The target was the small subunit of exodeoxyribonuclease 7 from Psychromonas ingrahamii.

Target sequence: MALKKPENMHYEEAIDELENIVNHLEVGDLALEDALKQFERGIALARSNNQKLQKAQQQVNILMQQDAQAPLQEFNDE

Starting antibody Fv, numbered sequentially along each chain: VH: EVTLKESGPALVKPTQTLTLTCTFSGFSLSTYTMKVGWIRQPPGKALEWLANIRDSGYKSYNPSLKNRLTISKDTSKNQVVLTMTNMDPVDTATYYCARFRGTTVDVWGQGTMVTVSS VL: DIQMTQSPSSLSASVGDRVTITCLASEDISYNLAWYQQKPGKAPKLLIYAARALQSGVPSRFSGSGSGTDYTLTISSLQPEDFATYYCQQAYYHPYTFGGGTKVEIK

The two are predicted to dock like this:
Amino acid sequence: MALKKPENMHYEEAIDELENIVNHLEVGDLALEDALKQFERGIALARSNNQKLQKAQQQVNILMQQDAQAPLQEFNDE
Amino acid sequence: EVTLKESGPALVKPTQTLTLTCTFSGFSLSTYTMKVGWIRQPPGKALEWLANIRDSGYKSYNPSLKNRLTISKDTSKNQVVLTMTNMDPVDTATYYCARFRGTTVDVWGQGTMVTVSS
Amino acid sequence: DIQMTQSPSSLSASVGDRVTITCLASEDISYNLAWYQQKPGKAPKLLIYAARALQSGVPSRFSGSGSGTDYTLTISSLQPEDFATYYCQQAYYHPYTFGGGTKVEIK
Repeated sequence: MALKKPENMHYEEAIDELENIVNHLEVGDLALEDALKQFERGIALARSNNQKLQKAQQQVNILMQQDAQAPLQEFNDE
Repeated sequence: EVTLKESGPALVKPTQTLTLTCTFSGFSLSTYTMKVGWIRQPPGKALEWLANIRDSGYKSYNPSLKNRLTISKDTSKNQVVLTMTNMDPVDTATYYCARFRGTTVDVWGQGTMVTVSS
Repeated sequence: DIQMTQSPSSLSASVGDRVTITCLASEDISYNLAWYQQKPGKAPKLLIYAARALQSGVPSRFSGSGSGTDYTLTISSLQPEDFATYYCQQAYYHPYTFGGGTKVEIK
């Protein structure tokens, strides 16, 4: 079965797979080729998640500019 | 010491809504890699994953039950709440609150038995 | 959904025996497998994660192996406290699914 491409995964799904990859690498006992495959997948997931964060930041910046008539508003983030 | 404790009714009538609360201690859901979720086990049967929630509010549900389940959290109270609508006798099970480290459960609650009967 | 098939469904063994339990996934789960122990009336307890990694506090007589679709839990020398039901879980895709369990009984 083919894995989802990182760009087609939700941010949180990619975090779950990254945690699994870290666990596999930390256990050790992987053949070199298997360890490299895990590492390559992990890098692809991390890069894709970084892009998702960058897009989210851009959207926040756009929304803040659209609300320029109220130059200071508190965010309630609990 | 990490603990999770389930609370809610032991008996529910068919069609009623079940609400279960998990109160946990010894960790914070604000820890980036942690999830809290629910798994049930009908008497003498296999375990069935129901739902997870992360600190971010991201929720995942078992697709077979998605339209009946709602999971929510109150991080300030260290609580996670599961609501399951339209209960049926086949939903009779022990319901476990569980801490997921990534995709596996590293700490289980003691479980609460919920019986659905008319 | 990924189906998990455990075998055997039950077994009888003596203290000191080597016990092997197998778990077959319906598709490749790439080492994303956990093993749990459950005693009657108790919640399950994590033994093995990532197919081979021993959870903290679990005795070294427990070990996990396998790859792809085929995974094995081994108890190298069965102890009295090891009589329980064992479950595998795939940790790869939602919904997370569990094997039907293997009951290990005293002979």

All structures and binding outcomes described here were computed, and none was measured.

Round 1 combined VH Thr33→Lys/Arg54→Asn/Gly102→His with VL Ala53→Met. In the starting design, the initial baseline, VH Thr33 rested against target Glu19, while VH Arg54 formed a salt bridge with target Asp16, lay along Glu12 and hydrogen-bonded to its backbone. VH Gly102 grazed target Asp16 and Glu19, and VL Ala53 grazed target Val27.

The set was predicted to destabilize the complex severely and was discarded. No reliable binding geometry emerged, so the cause was uncertain. Shortening the arginine while adding bulk nearby may have spoiled the fit against the target's acidic helix.

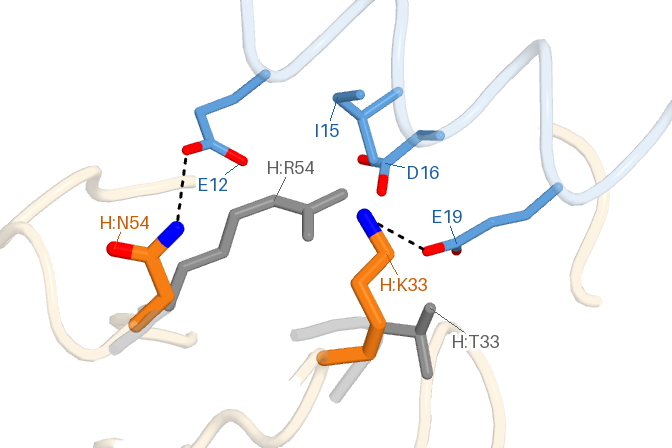
VH Arg54→Asn/Thr33→Lys near target Glu12, Ile15, Asp16 and Glu19, with old side chains gray, new ones orange and target residues blue. These views use one predicted model apiece and draw its polar contacts as dashes; the discussion ignores those that don't recur across predictions.

Round 2 tried VL Ala50→Leu in CDR-L2, where the alanine just reached target Asn23 and His24. Predicted stability hardly moved, and the baseline stayed. The leucine packed against both residues, and VL Arg52 gained a salt bridge to target Asp29 but left Val27. VL Asn32 also lost its hydrogen bond to target His24, so gains and losses probably cancelled.

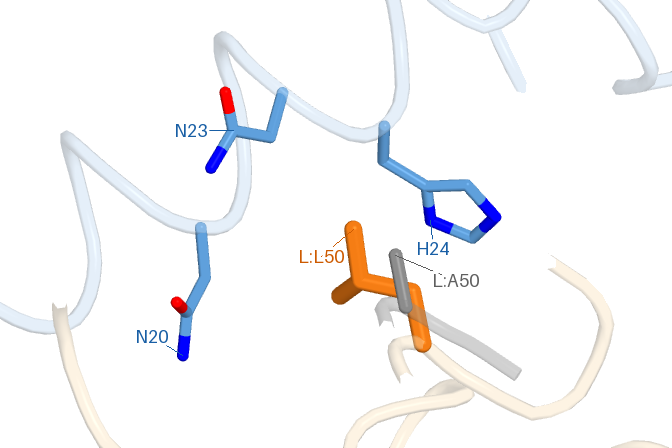
VL Ala50→Leu beside target Asn20, Asn23 and His24.

Round 3 joined VH Tyr32→Leu/Thr33→Gly to VL Tyr92→Phe/Tyr93→Thr. VH Tyr32 had no consistent partner, VH Thr33 touched target Glu19, and the two CDR-L3 tyrosines lay against target Leu3 and Met1, respectively. Together the mutations were predicted to destabilize the complex, and none was kept. The antibody could not be placed with confidence, leaving no contacts to explain the loss.

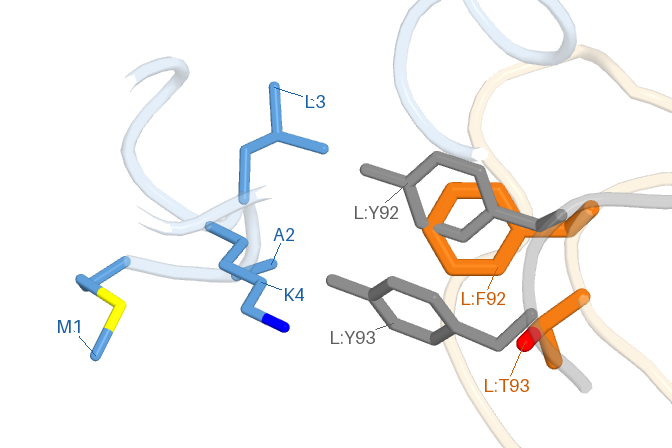
VL Tyr92→Phe/Tyr93→Thr with target Met1, Ala2, Leu3 and Lys4.

Round 4 isolated VH Thr33→Gly, removing the CDR-H1 side chain that leaned on target Glu19. This was predicted to leave stability about the same, so the baseline kept threonine. Glycine made no lasting contact, while a backbone hydrogen bond appeared between VL Ser30 and target Gln38. The threonine's packing seemed dispensable, and its removal alone was unlikely to explain round 3.

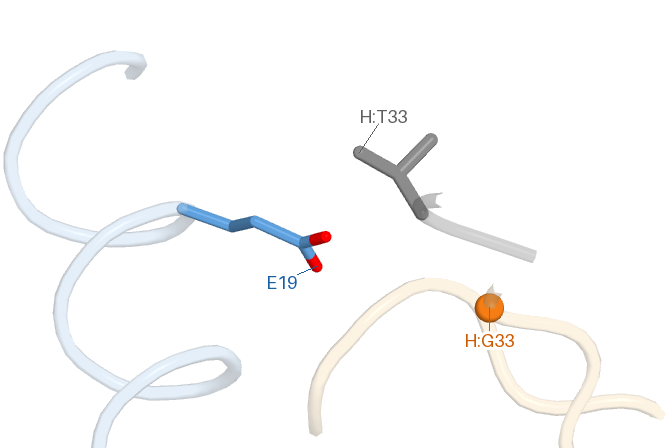
VH Thr33→Gly opposite target Glu19.

In round 5, VH Arg54→Leu replaced the CDR-H2 arginine that engaged target Glu12 and Asp16. The mutation was predicted neither to stabilize nor to destabilize the complex and was not adopted. Leucine kept the packing against Glu12 but gave up the salt bridge and hydrogen bond, while VL Tyr93 bonded to the backbone of target Ala2. The salt bridge may have been worth little, since pairing charges means stripping away water and restraining flexible side chains.

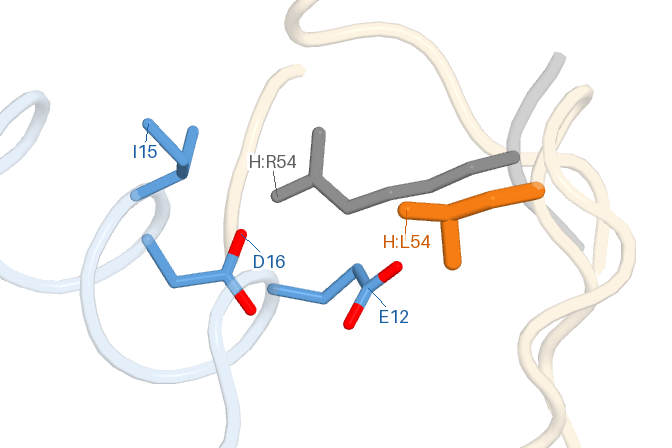
VH Arg54→Leu among target Glu12, Ile15 and Asp16.

Round 6 altered CDR-L1 with VL Tyr31→Asn/Asn32→His. The tyrosine had covered target His24 and Leu30, and the asparagine had hydrogen-bonded to target Asn20 and His24. Predicted to destabilize the complex, the pair was dropped. No dependable structure was obtained, but either the loss of aromatic surface or a changed hydrogen-bond geometry could have been responsible.

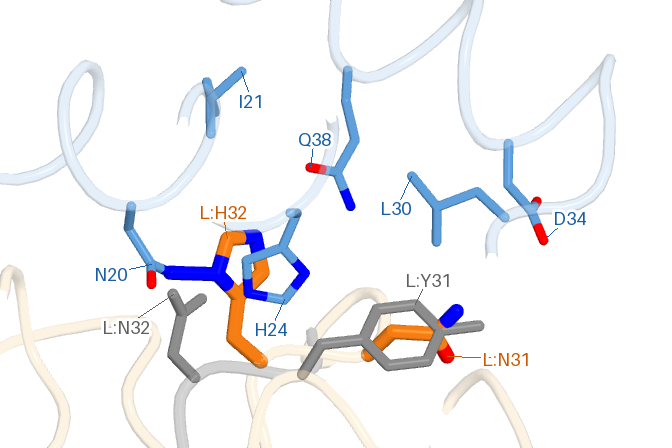
VL Tyr31→Asn/Asn32→His with target residues including Asn20, His24 and Leu30.

Round 7 tested VH Thr33→Gly/Met34→Val. Of the old residues, only the threonine had a regular partner, target Glu19. The modelled complex was about as stable as before, and the baseline held. Neither new residue engaged the target, although VL Tyr92 and Tyr93 picked up target Lys4 and VL Arg52 left target Val27. Both VH positions apparently tolerated smaller residues.

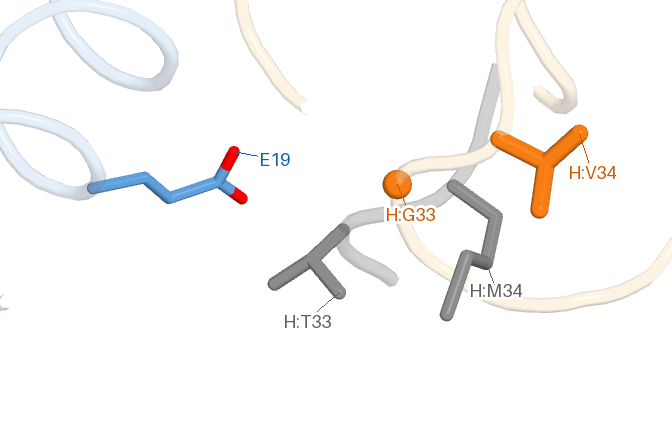
VH Thr33→Gly/Met34→Val shown with target Glu19.

Round 8 paired VH Lys35→Tyr with VL Ala91→Leu. The lysine had formed a salt bridge with target Asp16, and the alanine a backbone hydrogen bond with target Asn20. No real change in stability was predicted, and the pair was set aside. The tyrosine packed against Asp16 and hydrogen-bonded to it, whereas the leucine only skimmed Asn20. VH Arg54 also lost its salt bridge, but new contacts from VH Thr33 to target Ile15 and Glu19 may have helped compensate.

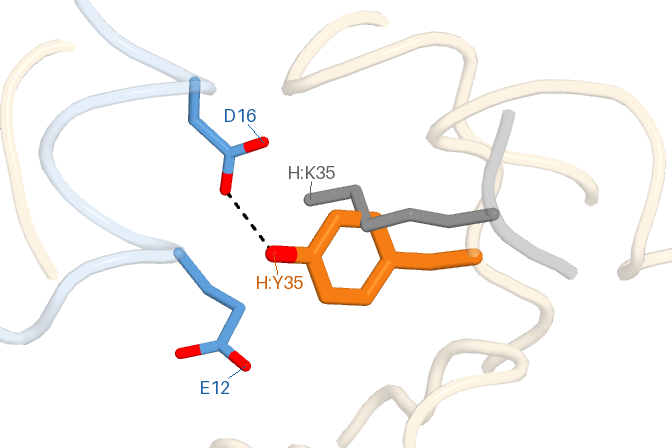
VH Lys35→Tyr next to target Glu12 and Asp16.

Round 9 made the single mutation VL Tyr92→Leu, at a CDR-L3 position resting on target Leu3. It was predicted to stabilize the complex slightly and entered the baseline. The leucine kept that contact, and neighbouring VL Tyr93 moved from target Met1 to Lys4. At target His24, a backbone hydrogen bond from VL Tyr31 replaced the bond from VL Asn32. A smaller aliphatic side chain perhaps fitted Leu3 more comfortably than a ring did.

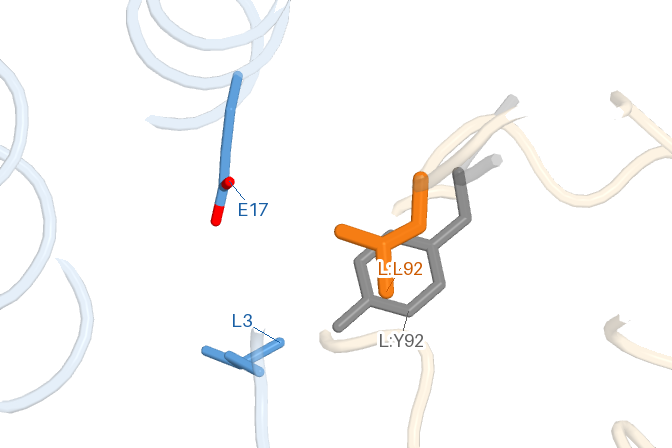
VL Tyr92→Leu with target Leu3 and Glu17.

Round 10 introduced VH Arg54→Tyr, again replacing the arginine that lay along target Glu12 and paired with Asp16. This mutation was predicted to stabilize the complex, and the variant became the baseline. The tyrosine packed against both residues and hydrogen-bonded to Asp16. Nearby, VH Tyr58 gained packing and a hydrogen bond with target Glu13, while VL Asn32 recovered target His24 and VL Tyr93 released target Leu3 and Lys4.

Since leucine had merely matched arginine here, the likely advantage was a rigid ring that offered both a broad packing surface and a hydroxyl for the carboxylate. An acidic patch need not be met with a positive charge.

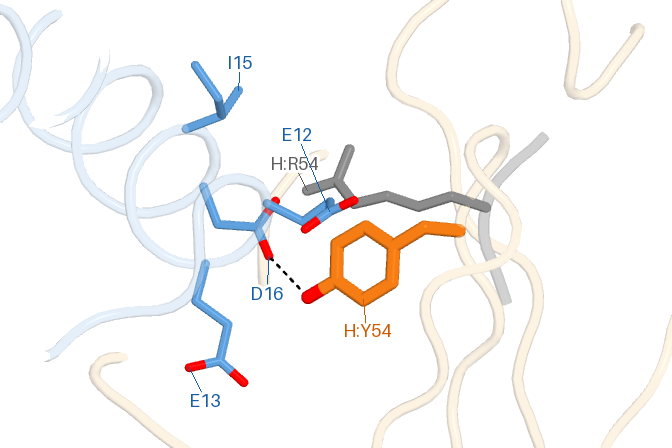
VH Arg54→Tyr facing target Glu12, Glu13, Ile15 and Asp16.

Round 11 combined VH Thr33→Ser/Met34→Ile with VL Leu92→Tyr/Tyr93→Gly. In this baseline VH Thr33 hydrogen-bonded to target Glu19, VH Met34 had no partner, and the VL residues touched target Leu3 and Ala2, respectively. The predicted effect on stability was neutral, so nothing was carried forward. Serine preserved the hydrogen bond, the restored tyrosine still met Leu3, and glycine brushed target Met1. Any small cost of reversing round 9 may have been masked by the other mutations.

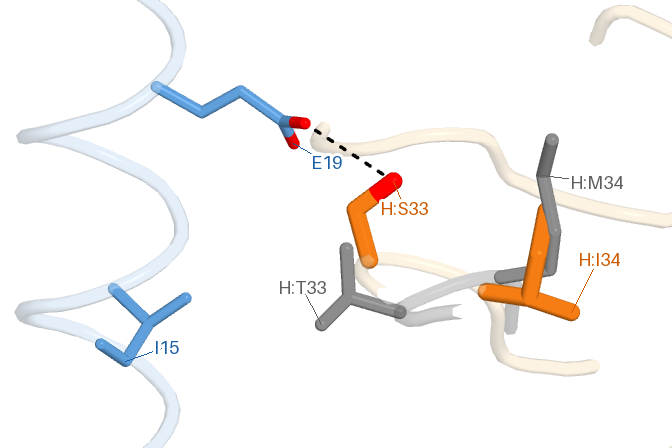
VH Thr33→Ser/Met34→Ile near target Ile15 and Glu19.

Round 12 brought together VH Tyr54→His/Val105→Ile and VL Ser30→Asp/Tyr31→Gly. VH Tyr54 had engaged target Glu12 and Asp16, while VH Val105 had no regular contact. VL Ser30 had hydrogen-bonded to target Gln38, and VL Tyr31 had spanned target His24, Leu30 and Asp34.

The combination was predicted to destabilize the complex and was rejected. Histidine retained Glu12 but lost Asp16, and glycine scarcely reached His24. Aspartate kept the Gln38 bond, and isoleucine stayed off the target. Removing the two tyrosines was the likeliest cause, though their shares could not be separated.

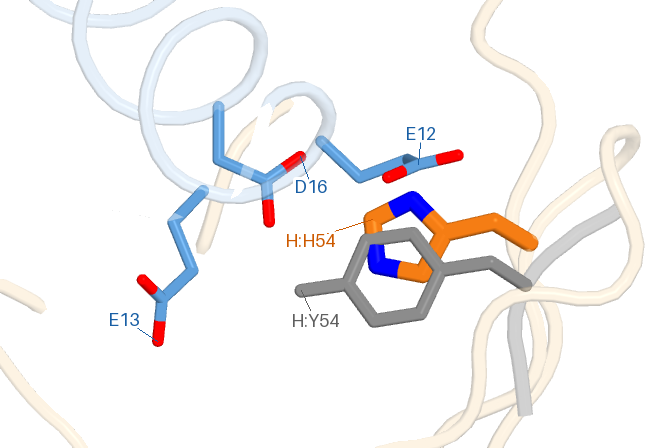
VH Tyr54→His beside target Glu12, Glu13 and Asp16.

Round 13 tried VH Tyr32→Leu/Gly102→Ala. The tyrosine had no settled contact, and the CDR-H3 glycine only grazed target Asp16 and Glu19. Predicted to stabilize the complex, both mutations joined the baseline. Leucine now lay against target Tyr11, and alanine packed against Asp16 and Glu19. The pair probably filled space along the helix without costing existing contacts, but neither mutation was tested alone. The same leucine had been present in round 3, a reminder that a group's result does not judge each member.

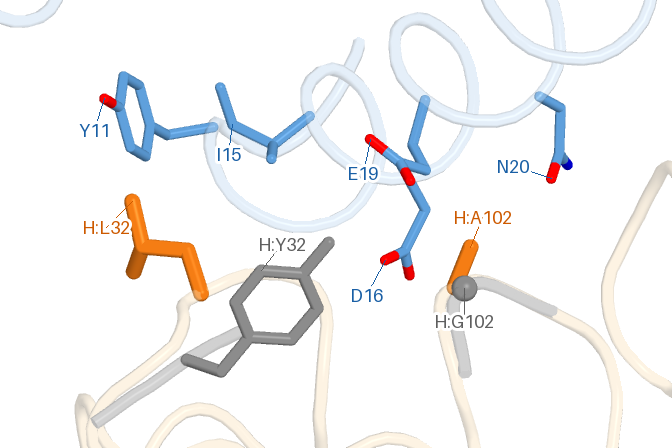
VH Tyr32→Leu/Gly102→Ala with target Tyr11, Ile15, Asp16, Glu19 and Asn20.

Round 14 examined VH Ser60→Ile, at a CDR-H2 position with no persistent target contact. Computed stability was essentially unchanged, and serine stayed. Isoleucine reached only the edge of target Glu13, while VH Thr33 lost its packing with target Ile15. The position seemed too peripheral for added hydrophobic bulk to help.

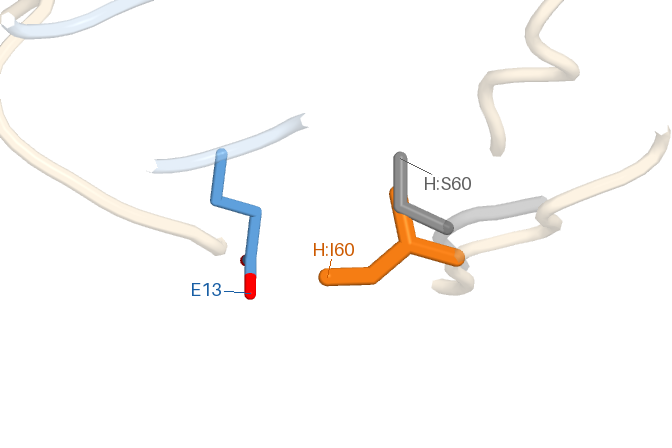
VH Ser60→Ile near target Glu13.

Round 15 combined VH Met34→Ile/Asp55→Ser with VL Tyr93→Gly/His94→Ser. Neither VH residue had a regular partner. VL Tyr93 lightly touched target Met1, Ala2 and Leu3, and VL His94 packed against target Glu13 and hydrogen-bonded to it.

The set was predicted to stabilize the complex by a small margin and became the baseline. Among the new residues only VL Ser94 reached the target, just brushing Glu13. VH Thr33 gained a hydrogen bond to target Glu19, while VH Tyr54 lost its packing against target Asp16. These contacts did not readily explain the gain. Removing the negative charge of VH Asp55 near an acidic surface was one possible contribution.

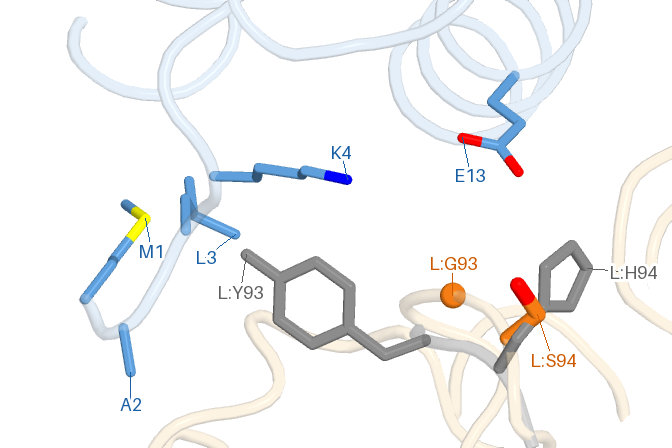
VL Tyr93→Gly/His94→Ser with target Met1 through Lys4 and Glu13.

Round 16 tested VH Thr33→Gly/Gly57→Asp/Ser60→Thr with VL Arg52→Lys. VH Thr33 had contacted target Ile15 and Glu19, VH Gly57 had no partner, and VH Ser60 had skimmed target Glu13. VL Arg52 had lain across target Val27 and Leu30 and bonded to the Gly28 backbone.

The prediction showed no appreciable shift in stability, and the baseline stood. The lysine kept Val27 and formed a salt bridge and a backbone hydrogen bond with target Asp29, while the new VH residues made marginal contact at most. Lost packing, including that of VH Leu32 on target Tyr11, may have offset the new charge pair.

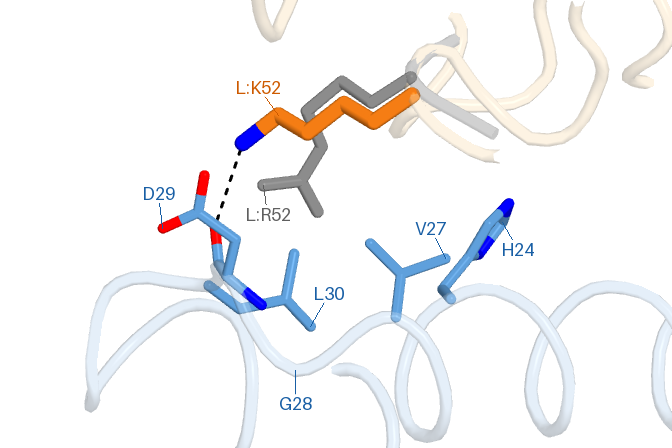
VL Arg52→Lys alongside target His24, Val27, Gly28, Asp29 and Leu30.

Round 17 joined VH Thr33→Gly/Gly57→Asp/Arg101→Lys to VL Gly93→Thr. VH Thr33 had engaged target Ile15 and Glu19, VH Arg101 had just reached Glu19, and neither glycine had a partner. The complex was predicted to be about as stable as the baseline, which was retained. None of the new residues made more than glancing contact. VH Leu32 shifted from target Tyr11 to Ile15, and VH Tyr54 took over packing on target Asp16 from VH Ala102, suggesting an even exchange.

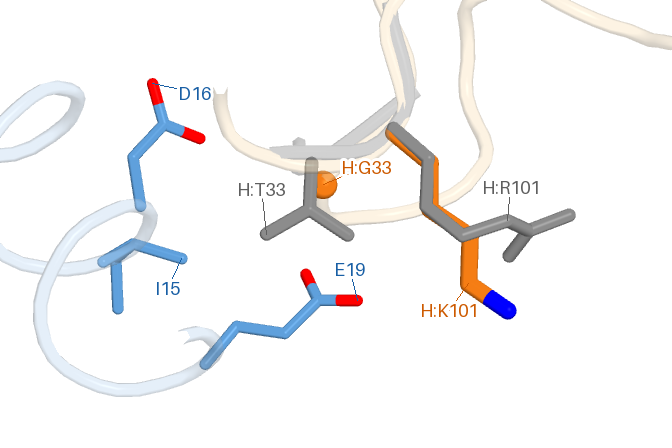
VH Thr33→Gly/Arg101→Lys with target Ile15, Asp16 and Glu19.

Round 18 combined VH Thr33→Gly/Arg101→Lys/Val105→Ile with VL Leu92→Phe. The threonine had met target Ile15 and Glu19, the arginine had grazed Glu19, the valine had no partner, and the leucine had rested on target Leu3.

These mutations were predicted to destabilize the complex and were not kept. Phenylalanine covered target Ala2 and Leu3, while the new VH residues made little or no contact. VH Leu32 lost target Tyr11, and VL Tyr31 lost its backbone bond to target His24 and its packing on Asp34. The larger ring may have disturbed CDR-L1, but tyrosine there had been tolerated in round 11, and VH Val105→Ile had also appeared in round 12, so the cause remained open.

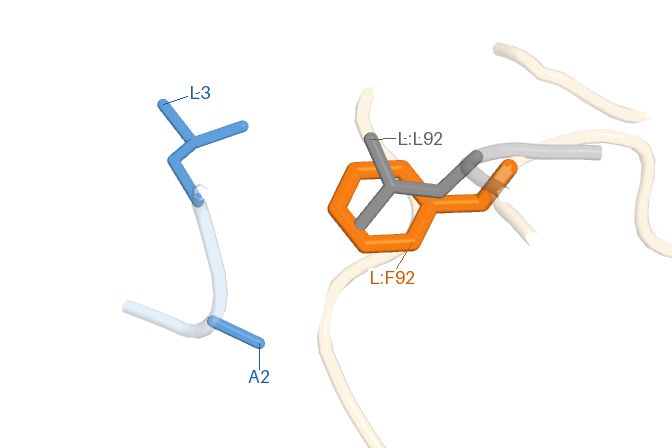
VL Leu92→Phe beside target Ala2 and Leu3.

The best design overall was the baseline from round 15. It carried VH Tyr32→Leu/Met34→Ile/Arg54→Tyr/Asp55→Ser/Gly102→Ala and VL Tyr92→Leu/Tyr93→Gly/His94→Ser. Together these were predicted to stabilize the complex greatly relative to the start, with moderate confidence in the modelled interface.

Final sequence: VH: EVTLKESGPALVKPTQTLTLTCTFSGFSLSTLTIKVGWIRQPPGKALEWLANIYSSGYKSYNPSLKNRLTISKDTSKNQVVLTMTNMDPVDTATYYCARFRATTVDVWGQGTMVTVSS VL: DIQMTQSPSSLSASVGDRVTITCLASEDISYNLAWYQQKPGKAPKLLIYAARALQSGVPSRFSGSGSGTDYTLTISSLQPEDFATYYCQQALGSPYTFGGGTKVEIK

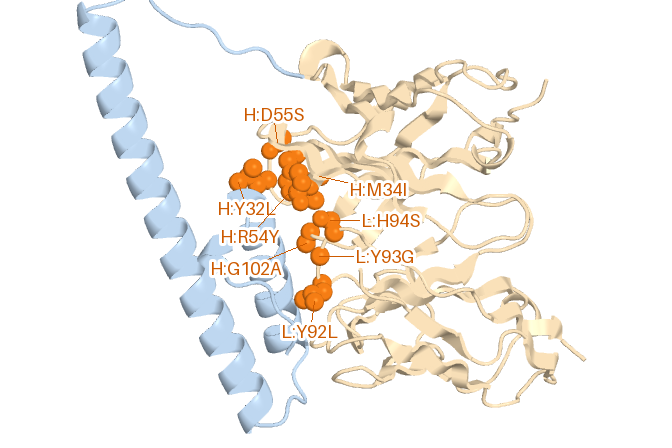
The whole final complex, with the target pale blue, the binder pale orange and side chains that differ from the start as orange spheres.

Along the target's acidic helix, from Tyr11 to Asn20, the predictions favored close packing combined with hydrogen bonding. The clearest preference was tyrosine at VH 54, facing target Glu12 and Asp16, where it outranked arginine and, indirectly, leucine. Leucine at VH 32 and alanine at VH 102 were favored as a pair. Around them, VH Lys35 supplied a salt bridge to target Asp16, and the hydroxyl-bearing VH Ser56, Tyr58 and Thr103 bonded to target Glu12, Glu13 and Asn20, respectively. VH 33 accepted threonine, serine or glycine.

Farther along the target, the predictions favored keeping an aromatic VL Tyr31 over His24, Leu30 and Asp34, with the amide of VL Asn32 bonding to target Asn20 and His24. A long basic residue at VL 52 suited the target stretch from Val27 to Leu30, and leucine at VL 92 held a slight edge against target Leu3. VL 93 needed no side chain.

The predictions disfavored combinations that removed the VL Tyr31 ring, put asparagine or histidine at VH 54, or crowded VH 33 and 102, as well as those containing VL Phe92 or VH Ile105, although none of these mutations was tested alone. Extra bulk at VL 50 or VH 60 brought no predicted benefit, and neither did the variants that added a salt bridge to target Asp29.